Interviewer: The target is an NfeD-like C-terminal domain-containing protein from Clostridiaceae: MPLKKFFKKLVLSMEETKDNGYVAAKPGLKDLTGKTGVAKTTLRPAGTAIIDGEPVDVVTLGEFLEAGTAIVVTSVEGMRVIVKEQ

The starting binder is an antibody Fv: VH: QVQLVESGGGVVRPGRSLRLSCAASGFTLGNYEMNWVRQAPGKGLEWVAYISPTIGTKYYRDSVKGRFTISRDDSKNTLYLQMNSLRTEDTAVYYCARDELIEITDYFYEPIMAVWGLGTTVTVSS VL: DIVMTQSPLSLSVTPGEPASISCRSSQSLVGSRGINYLDWYLQKPGHSPQLLIYLASNRASGVPDRFSGSGSGTEYTLKISRVEAEDVGVYYCMQLLQYPLTFGQGTKLEIK

Predicted structure:
């Protein structure tokens, strides 16, 4: 799948959740530790990242990360997916 | 039509509790970043609390941390601010605000507080 | 916390005249991509705040083009090219670089 087409599809999904529906929780959150992704929104300290092609609600440990920053999942604590700049 | 309506304000004595509600219509509240912002009489705006979409990661200004709890009930599409151990300096109009995701490029977004409620007044006095 | 300082704290303007409001931050609000994390709000008398300008220079939906924002780093300016009666209220800058989000003290605009 071309990268630009993938991001456009994801953008439409985010826009649809703005007006309609609950975004379903992703199974296996603890399996995300060590995975990399990209901040989809600015994180100050929370927001959305793309990890393995899926939108994930993420949080930093207090650092500000601009949208577009490459991130890595450092841990999953309960439902919190904690990330840092890669 | 997107709308936010706060309620639950009132006059209470110091040390008491109130729960504010922010009823959302026209959108699913749990899919958005939400904030509480307050304004003391004759004063400026002060950010109070934040809750992230879905999982509900929470963040508070220091002066309310441990006393206030932001939460939401997805079945009622309603945001809450539970305010305990109220002090006179908590006297304010309280607004809920929803972030809008503004596209800065084809693929990246910035959350901006663009949608505000009508406000509800809390007065804490002896 | 990032301290936001506005000047002037009040303005009295004849309709049709320009107005300018300054906002200074205690630290730079510019990110690594050149984005200035500074918003402007207007609170009309008896109303809740409304977004005017986001990220220093972008007008929010429905905001007339007589409003403009500029600046970078620690210095930002909101300009109204020709003040109208409906522009009366209190203007706030706000930084959105980090929590806690912090506002300037407000600038009250009145018609002379």

Where is the site?

Designer: It spans helical residues including Phe7 and Met14, strand residues including Asp57 and Arg80, and loops around Lys40–Pro45 and Phe64–Ala67. All structures and outcomes here are computed, not measured. Binder residues carry HC or LC, for heavy or light chain, and are numbered sequentially along each; unprefixed residues are the target's.

Interviewer: Do HC Y32R and HC Y109F weaken binding?

Designer: No, predicted binding looks unaffected. Neither the start nor this variant docks convincingly, so contacts explain nothing. The start remains the running best.

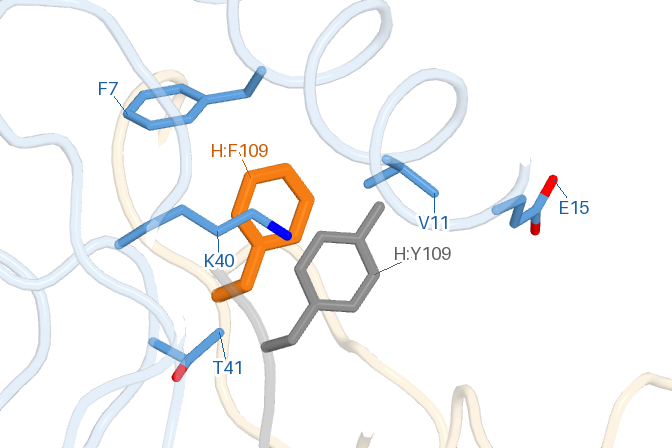
HC Y109F, old side chain gray and new orange, with target Phe7, Lys40 and Thr41 in blue. Dashes in these pictures mark polar contacts in a single prediction; the text counts only contacts that most of the models share.

Interviewer: Say we engineer in HC L101F and LC L96V. Gain, loss, or no real change?

Designer: A predicted loss. One hydrophobic side chain grows and another shrinks, but there is no reliable pose to interpret.

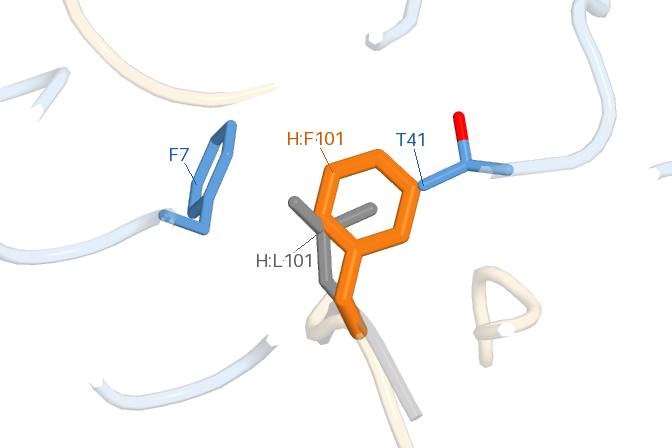
HC L101F with target Phe7 and Thr41, the old binder overlaid on the new pose.

Interviewer: In the model, do HC Y50V and LC R33W tighten or loosen the complex?

Designer: They loosen the modelled complex. One removes a ring and the other trades a charge for a ring, while the binder's placement stays uncertain.

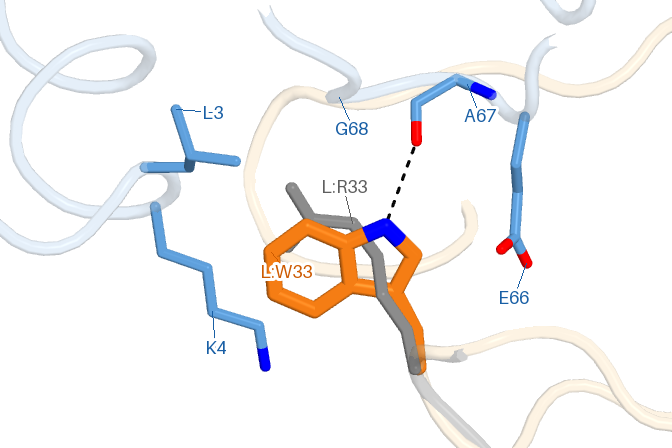
LC R33W with target Glu66, Ala67 and Gly68, the old binder overlaid on the new pose.

Interviewer: Consider HC Y107G with HC F108G. Do they raise, lower, or preserve binding?

Designer: They lower predicted binding. Two glycines may leave CDR-H3 too flexible or short of packing surface, though no dependable structure confirms that.

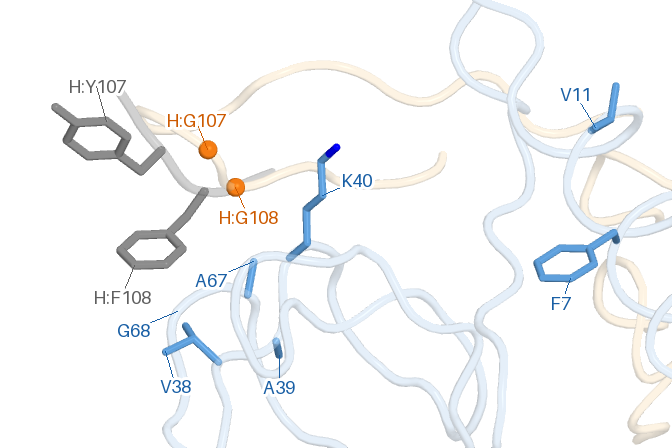
HC Y107G and HC F108G with target Phe7, Val38, Lys40 and Ala67.

Interviewer: Do HC P53A and LC L96N weaken binding?

Designer: Yes, in the prediction. A rigid proline goes and a hydrophobic position turns polar, but unresolved docking leaves the cause open. The start is still the running best.

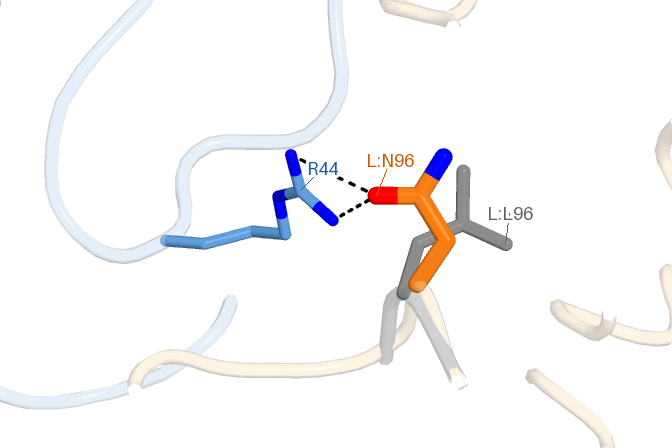
LC L96N with target Arg44, the old binder overlaid on the new pose.

Interviewer: Say we introduce LC I35Y and LC Y99L. Gain, loss, or no real change?

Designer: A predicted gain, and both carry forward. The binder now has a credible pose, with LC Tyr35 grazing Glu66 and LC Leu99 grazing Pro45. Such faint contacts don't explain the improvement.

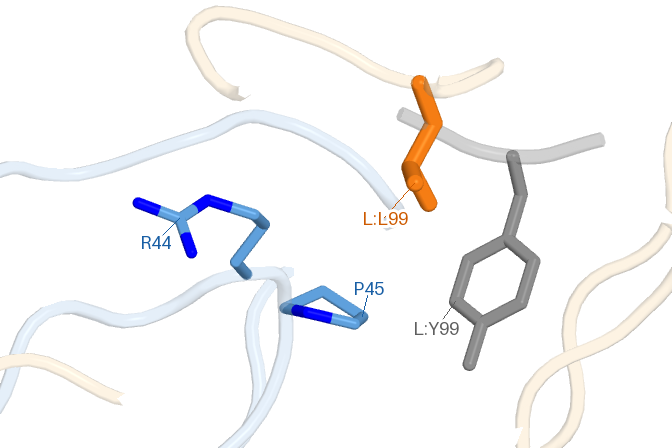
LC Y99L with target Arg44 and Pro45.

Interviewer: Do HC E110W and LC Y37N tighten or loosen that complex?

Designer: They loosen it greatly in the model. In the running best, HC Glu110 in CDR-H3 hydrogen-bonds to Thr42 and forms a salt bridge with Arg44, while LC Tyr37 in CDR-L1 lies against Phe64 and hydrogen-bonds to Glu66. Tryptophan lacks the charge and asparagine the ring, which may be why the variant has no settled pose.

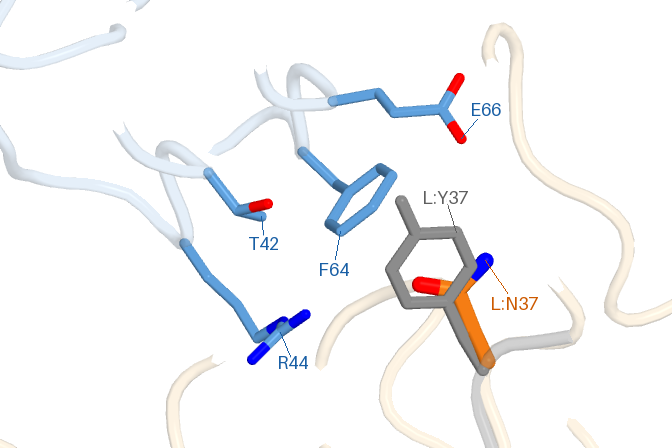
LC Y37N with target Phe64 and Glu66, the variant overlaid on the earlier pose.

Interviewer: Consider LC G31N with LC S32D. Is binding raised, lowered, or preserved?

Designer: Predicted binding falls sharply, and the docking becomes unreliable. Beforehand, LC Gly31 brushes Glu66, and LC Ser32 hydrogen-bonds to it through both backbone and side chain. Aspartate there plausibly repels the glutamate, though the asparagine may contribute.

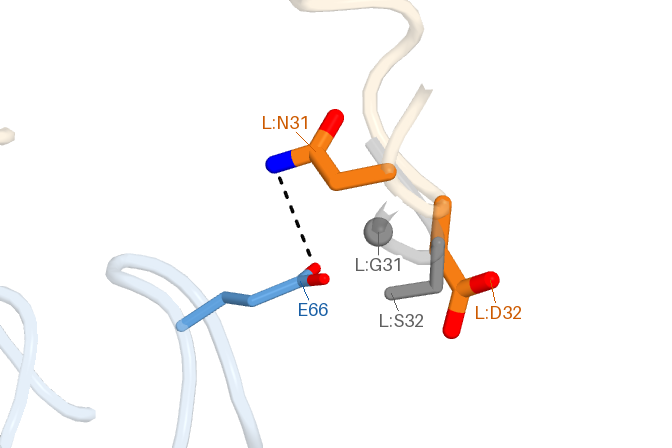
LC G31N and LC S32D with target Glu66.

Interviewer: Do HC Y109F and LC S32A weaken binding?

Designer: No, computed binding looks unaffected, and neither is kept. HC Phe109 retains the backbone bonds to Lys40 and Thr42, and LC Ala32 retains its backbone bond to Glu66. The serine's side-chain bond goes, as do contacts from HC Tyr50 and HC Tyr59, so the backbone bonds seem to matter more.

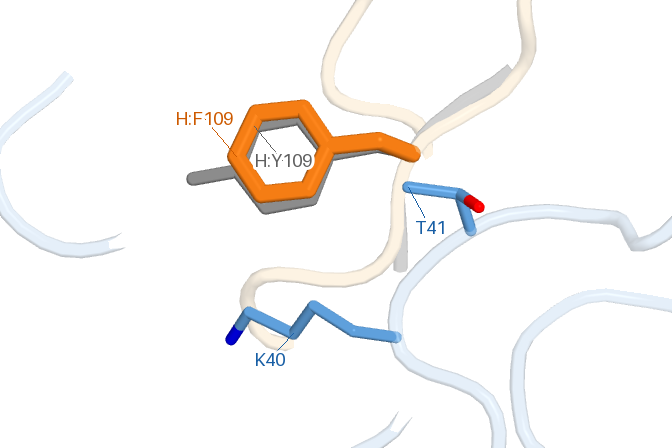
HC Y109F with target Lys40 and Thr41, the old binder overlaid on the new pose.

Interviewer: Say we make HC F108T and LC L97E. Gain, loss, or no real change?

Designer: A predicted loss. HC Phe108 covers Lys40, Ala67 and Gly68, whereas threonine reaches only Ala67. In CDR-L3, LC Leu97 rests against Phe64, which glutamate hardly meets. Both positions probably prefer nonpolar bulk.

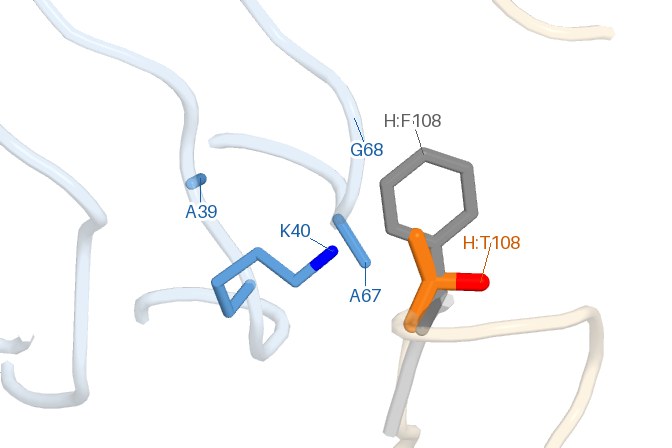
HC F108T with target Ala39, Lys40, Ala67 and Gly68.

Interviewer: Do HC T54R and LC G31A tighten or loosen the modelled complex?

Designer: They tighten it greatly in the model, giving a new running best. In CDR-H2, HC Thr54 only skims Asp57; arginine forms a salt bridge with it and reaches Met14. LC Ala31 sits more snugly against Glu66 than glycine does. HC Ile55 shifts from Arg80 to Asp57, while HC Tyr50 and HC Tyr59 lose contacts. The charge pairing is a likely contributor, but this trial doesn't isolate it.

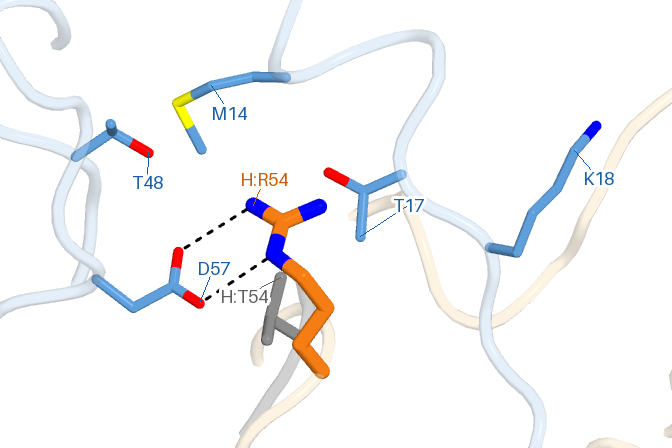
HC T54R with target Met14, Thr48 and Asp57.

Interviewer: Consider HC T57V with HC Y107G. Do they raise, lower, or preserve binding?

Designer: They raise predicted binding, and both carry forward. HC Val57 presses against Arg80, which threonine scarcely reaches. HC Gly107 gives up tyrosine's contacts with Lys4 and Phe7 but hydrogen-bonds to Lys40 through its backbone. The loop may settle closer, since HC Leu101 gains Phe7 and HC Phe108 gains Ala39; HC Arg54 also adds Leu10. The earlier double glycine may therefore have suffered from losing HC Phe108, although its background differs.

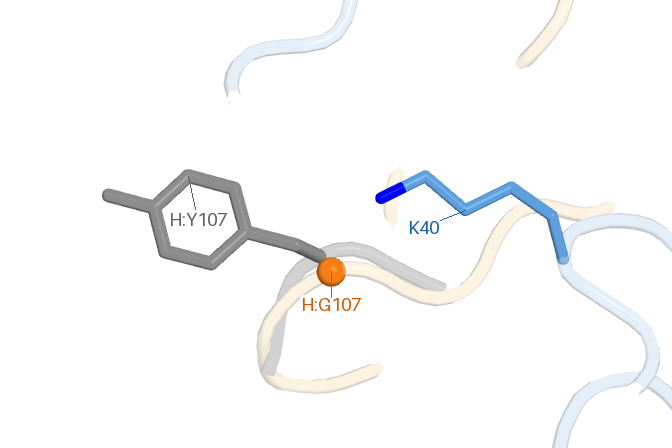
HC Y107G with target Lys40, the old binder overlaid on the new pose.

Interviewer: Do HC F108L and LC L97I weaken binding?

Designer: No, predicted binding is about level, and the running best stands. LC Ile97 keeps the contact with Phe64. HC Leu108 keeps Ala67 and Gly68 but loses Val38, Ala39 and Lys40, so the ring appears dispensable here.

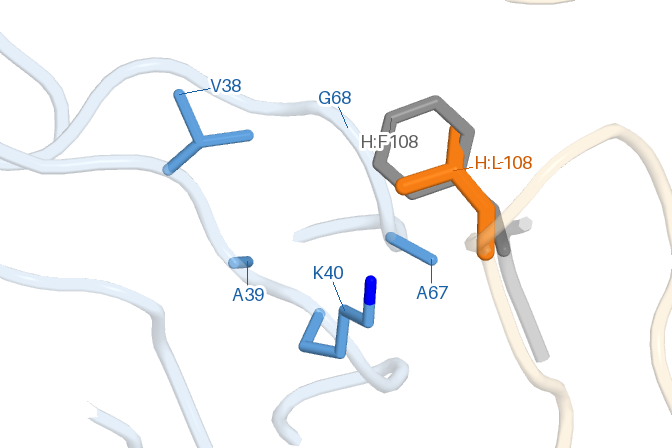
HC F108L with target Val38, Lys40, Ala67 and Gly68.

Interviewer: Say we engineer in HC F108I and LC L101Y. Gain, loss, or no real change?

Designer: A predicted loss. HC Ile108 keeps only Ala67 and Gly68, just as leucine does, and LC Tyr101 turns a marginal contact with Arg44 into packing and a hydrogen bond. The contacts don't account for the decline.

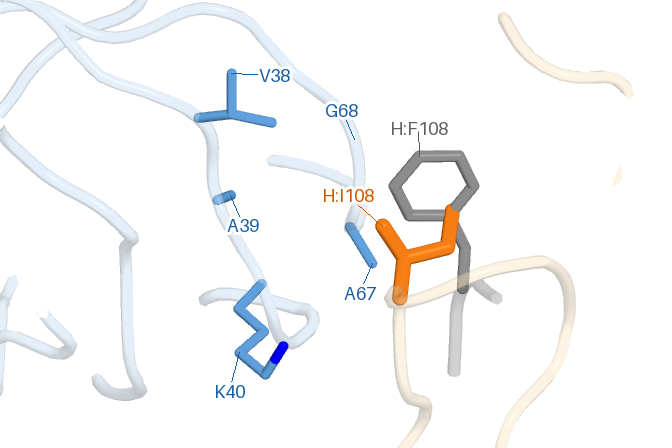
HC F108I with target Val38, Lys40, Ala67 and Gly68.

Interviewer: Do HC R54K and HC G107A tighten or loosen the complex?

Designer: They loosen the modelled complex severely. HC Arg54 lies along Phe7, Leu10 and Met14 while pairing with Asp57. Lysine, despite its charge, loses the salt bridge and merely brushes Phe7 and Asp57. HC Ala107 loses the backbone bond to Lys40, perhaps because that conformation suits glycine. Either mutation could be responsible.

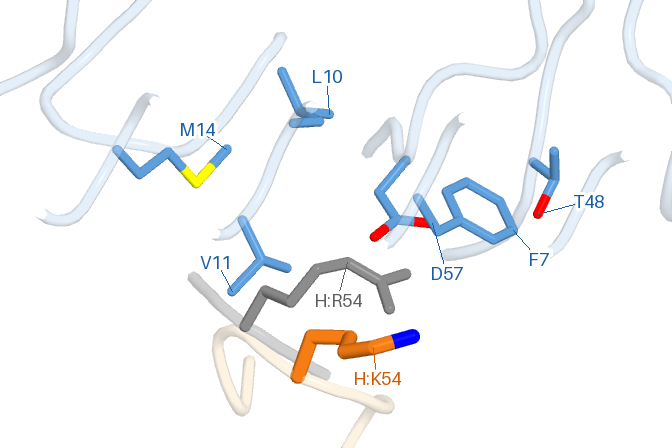
HC R54K with target Phe7, Leu10, Met14 and Asp57.

Interviewer: Consider HC R54N with HC P111Y. Is binding raised, lowered, or preserved?

Designer: Predicted binding is far lower. HC Asn54 hydrogen-bonds to Asp57 but loses the salt bridge and helix packing. HC Pro111 only skirts Thr42 and Arg44, while tyrosine packs and hydrogen-bonds with Thr41. That added contact makes the missing arginine the likelier cause.

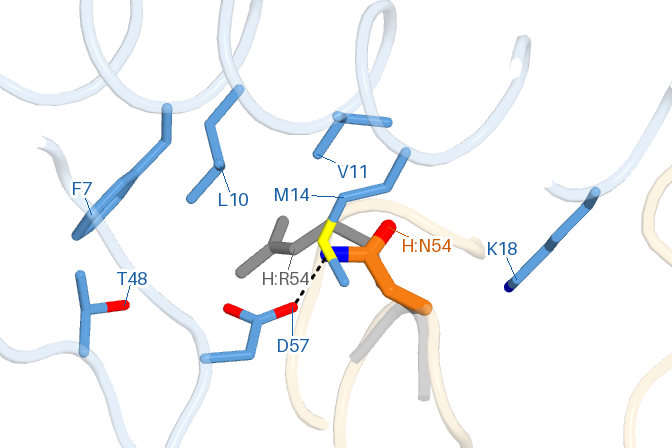
HC R54N with target Phe7, Leu10, Met14 and Asp57.

Interviewer: Which design is best overall?

Designer: The one carrying HC T54R, HC T57V, HC Y107G, LC G31A, LC I35Y and LC Y99L. It has a confidently modelled interface and is predicted to bind far better than the start: VH: QVQLVESGGGVVRPGRSLRLSCAASGFTLGNYEMNWVRQAPGKGLEWVAYISPRIGVKYYRDSVKGRFTISRDDSKNTLYLQMNSLRTEDTAVYYCARDELIEITDGFYEPIMAVWGLGTTVTVSS VL: DIVMTQSPLSLSVTPGEPASISCRSSQSLVASRGYNYLDWYLQKPGHSPQLLIYLASNRASGVPDRFSGSGSGTEYTLKISRVEAEDVGVYYCMQLLQLPLTFGQGTKLEIK

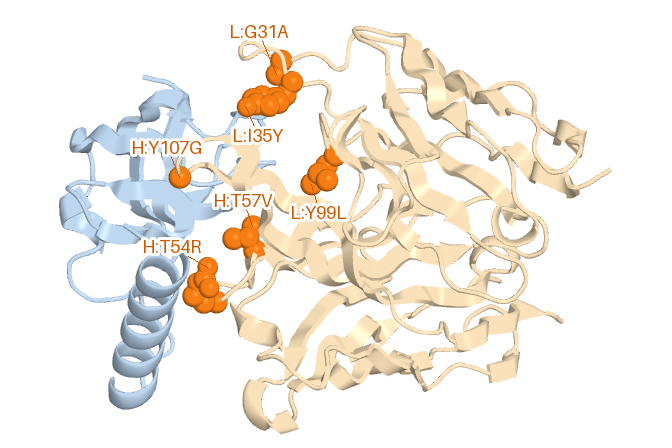
The whole final complex, target pale blue and binder pale orange, with side chains that differ from the start as orange spheres.

Interviewer: What does this target want from a binder?

Designer: The predictions favor HC Arg54, long enough to pair with Asp57 while lying against the helix, and nonpolar HC Val57 against Arg80. In CDR-H3 they favor HC Gly107, phenylalanine or leucine at HC position 108, backbone bonds from an aromatic HC position 109 to Lys40 and Thr42, and acidic HC Glu110 facing Arg44. On the light chain, they favor small neutral residues at positions 31 and 32 beside Glu66, with LC Tyr37 and a hydrophobic LC position 97 covering Phe64.

They disfavor acidic side chains beside Glu66 or Phe64, small or polar replacements for HC Phe108, and lysine or asparagine in place of HC Arg54. Because the mutations come in pairs, each single-position preference remains an inference.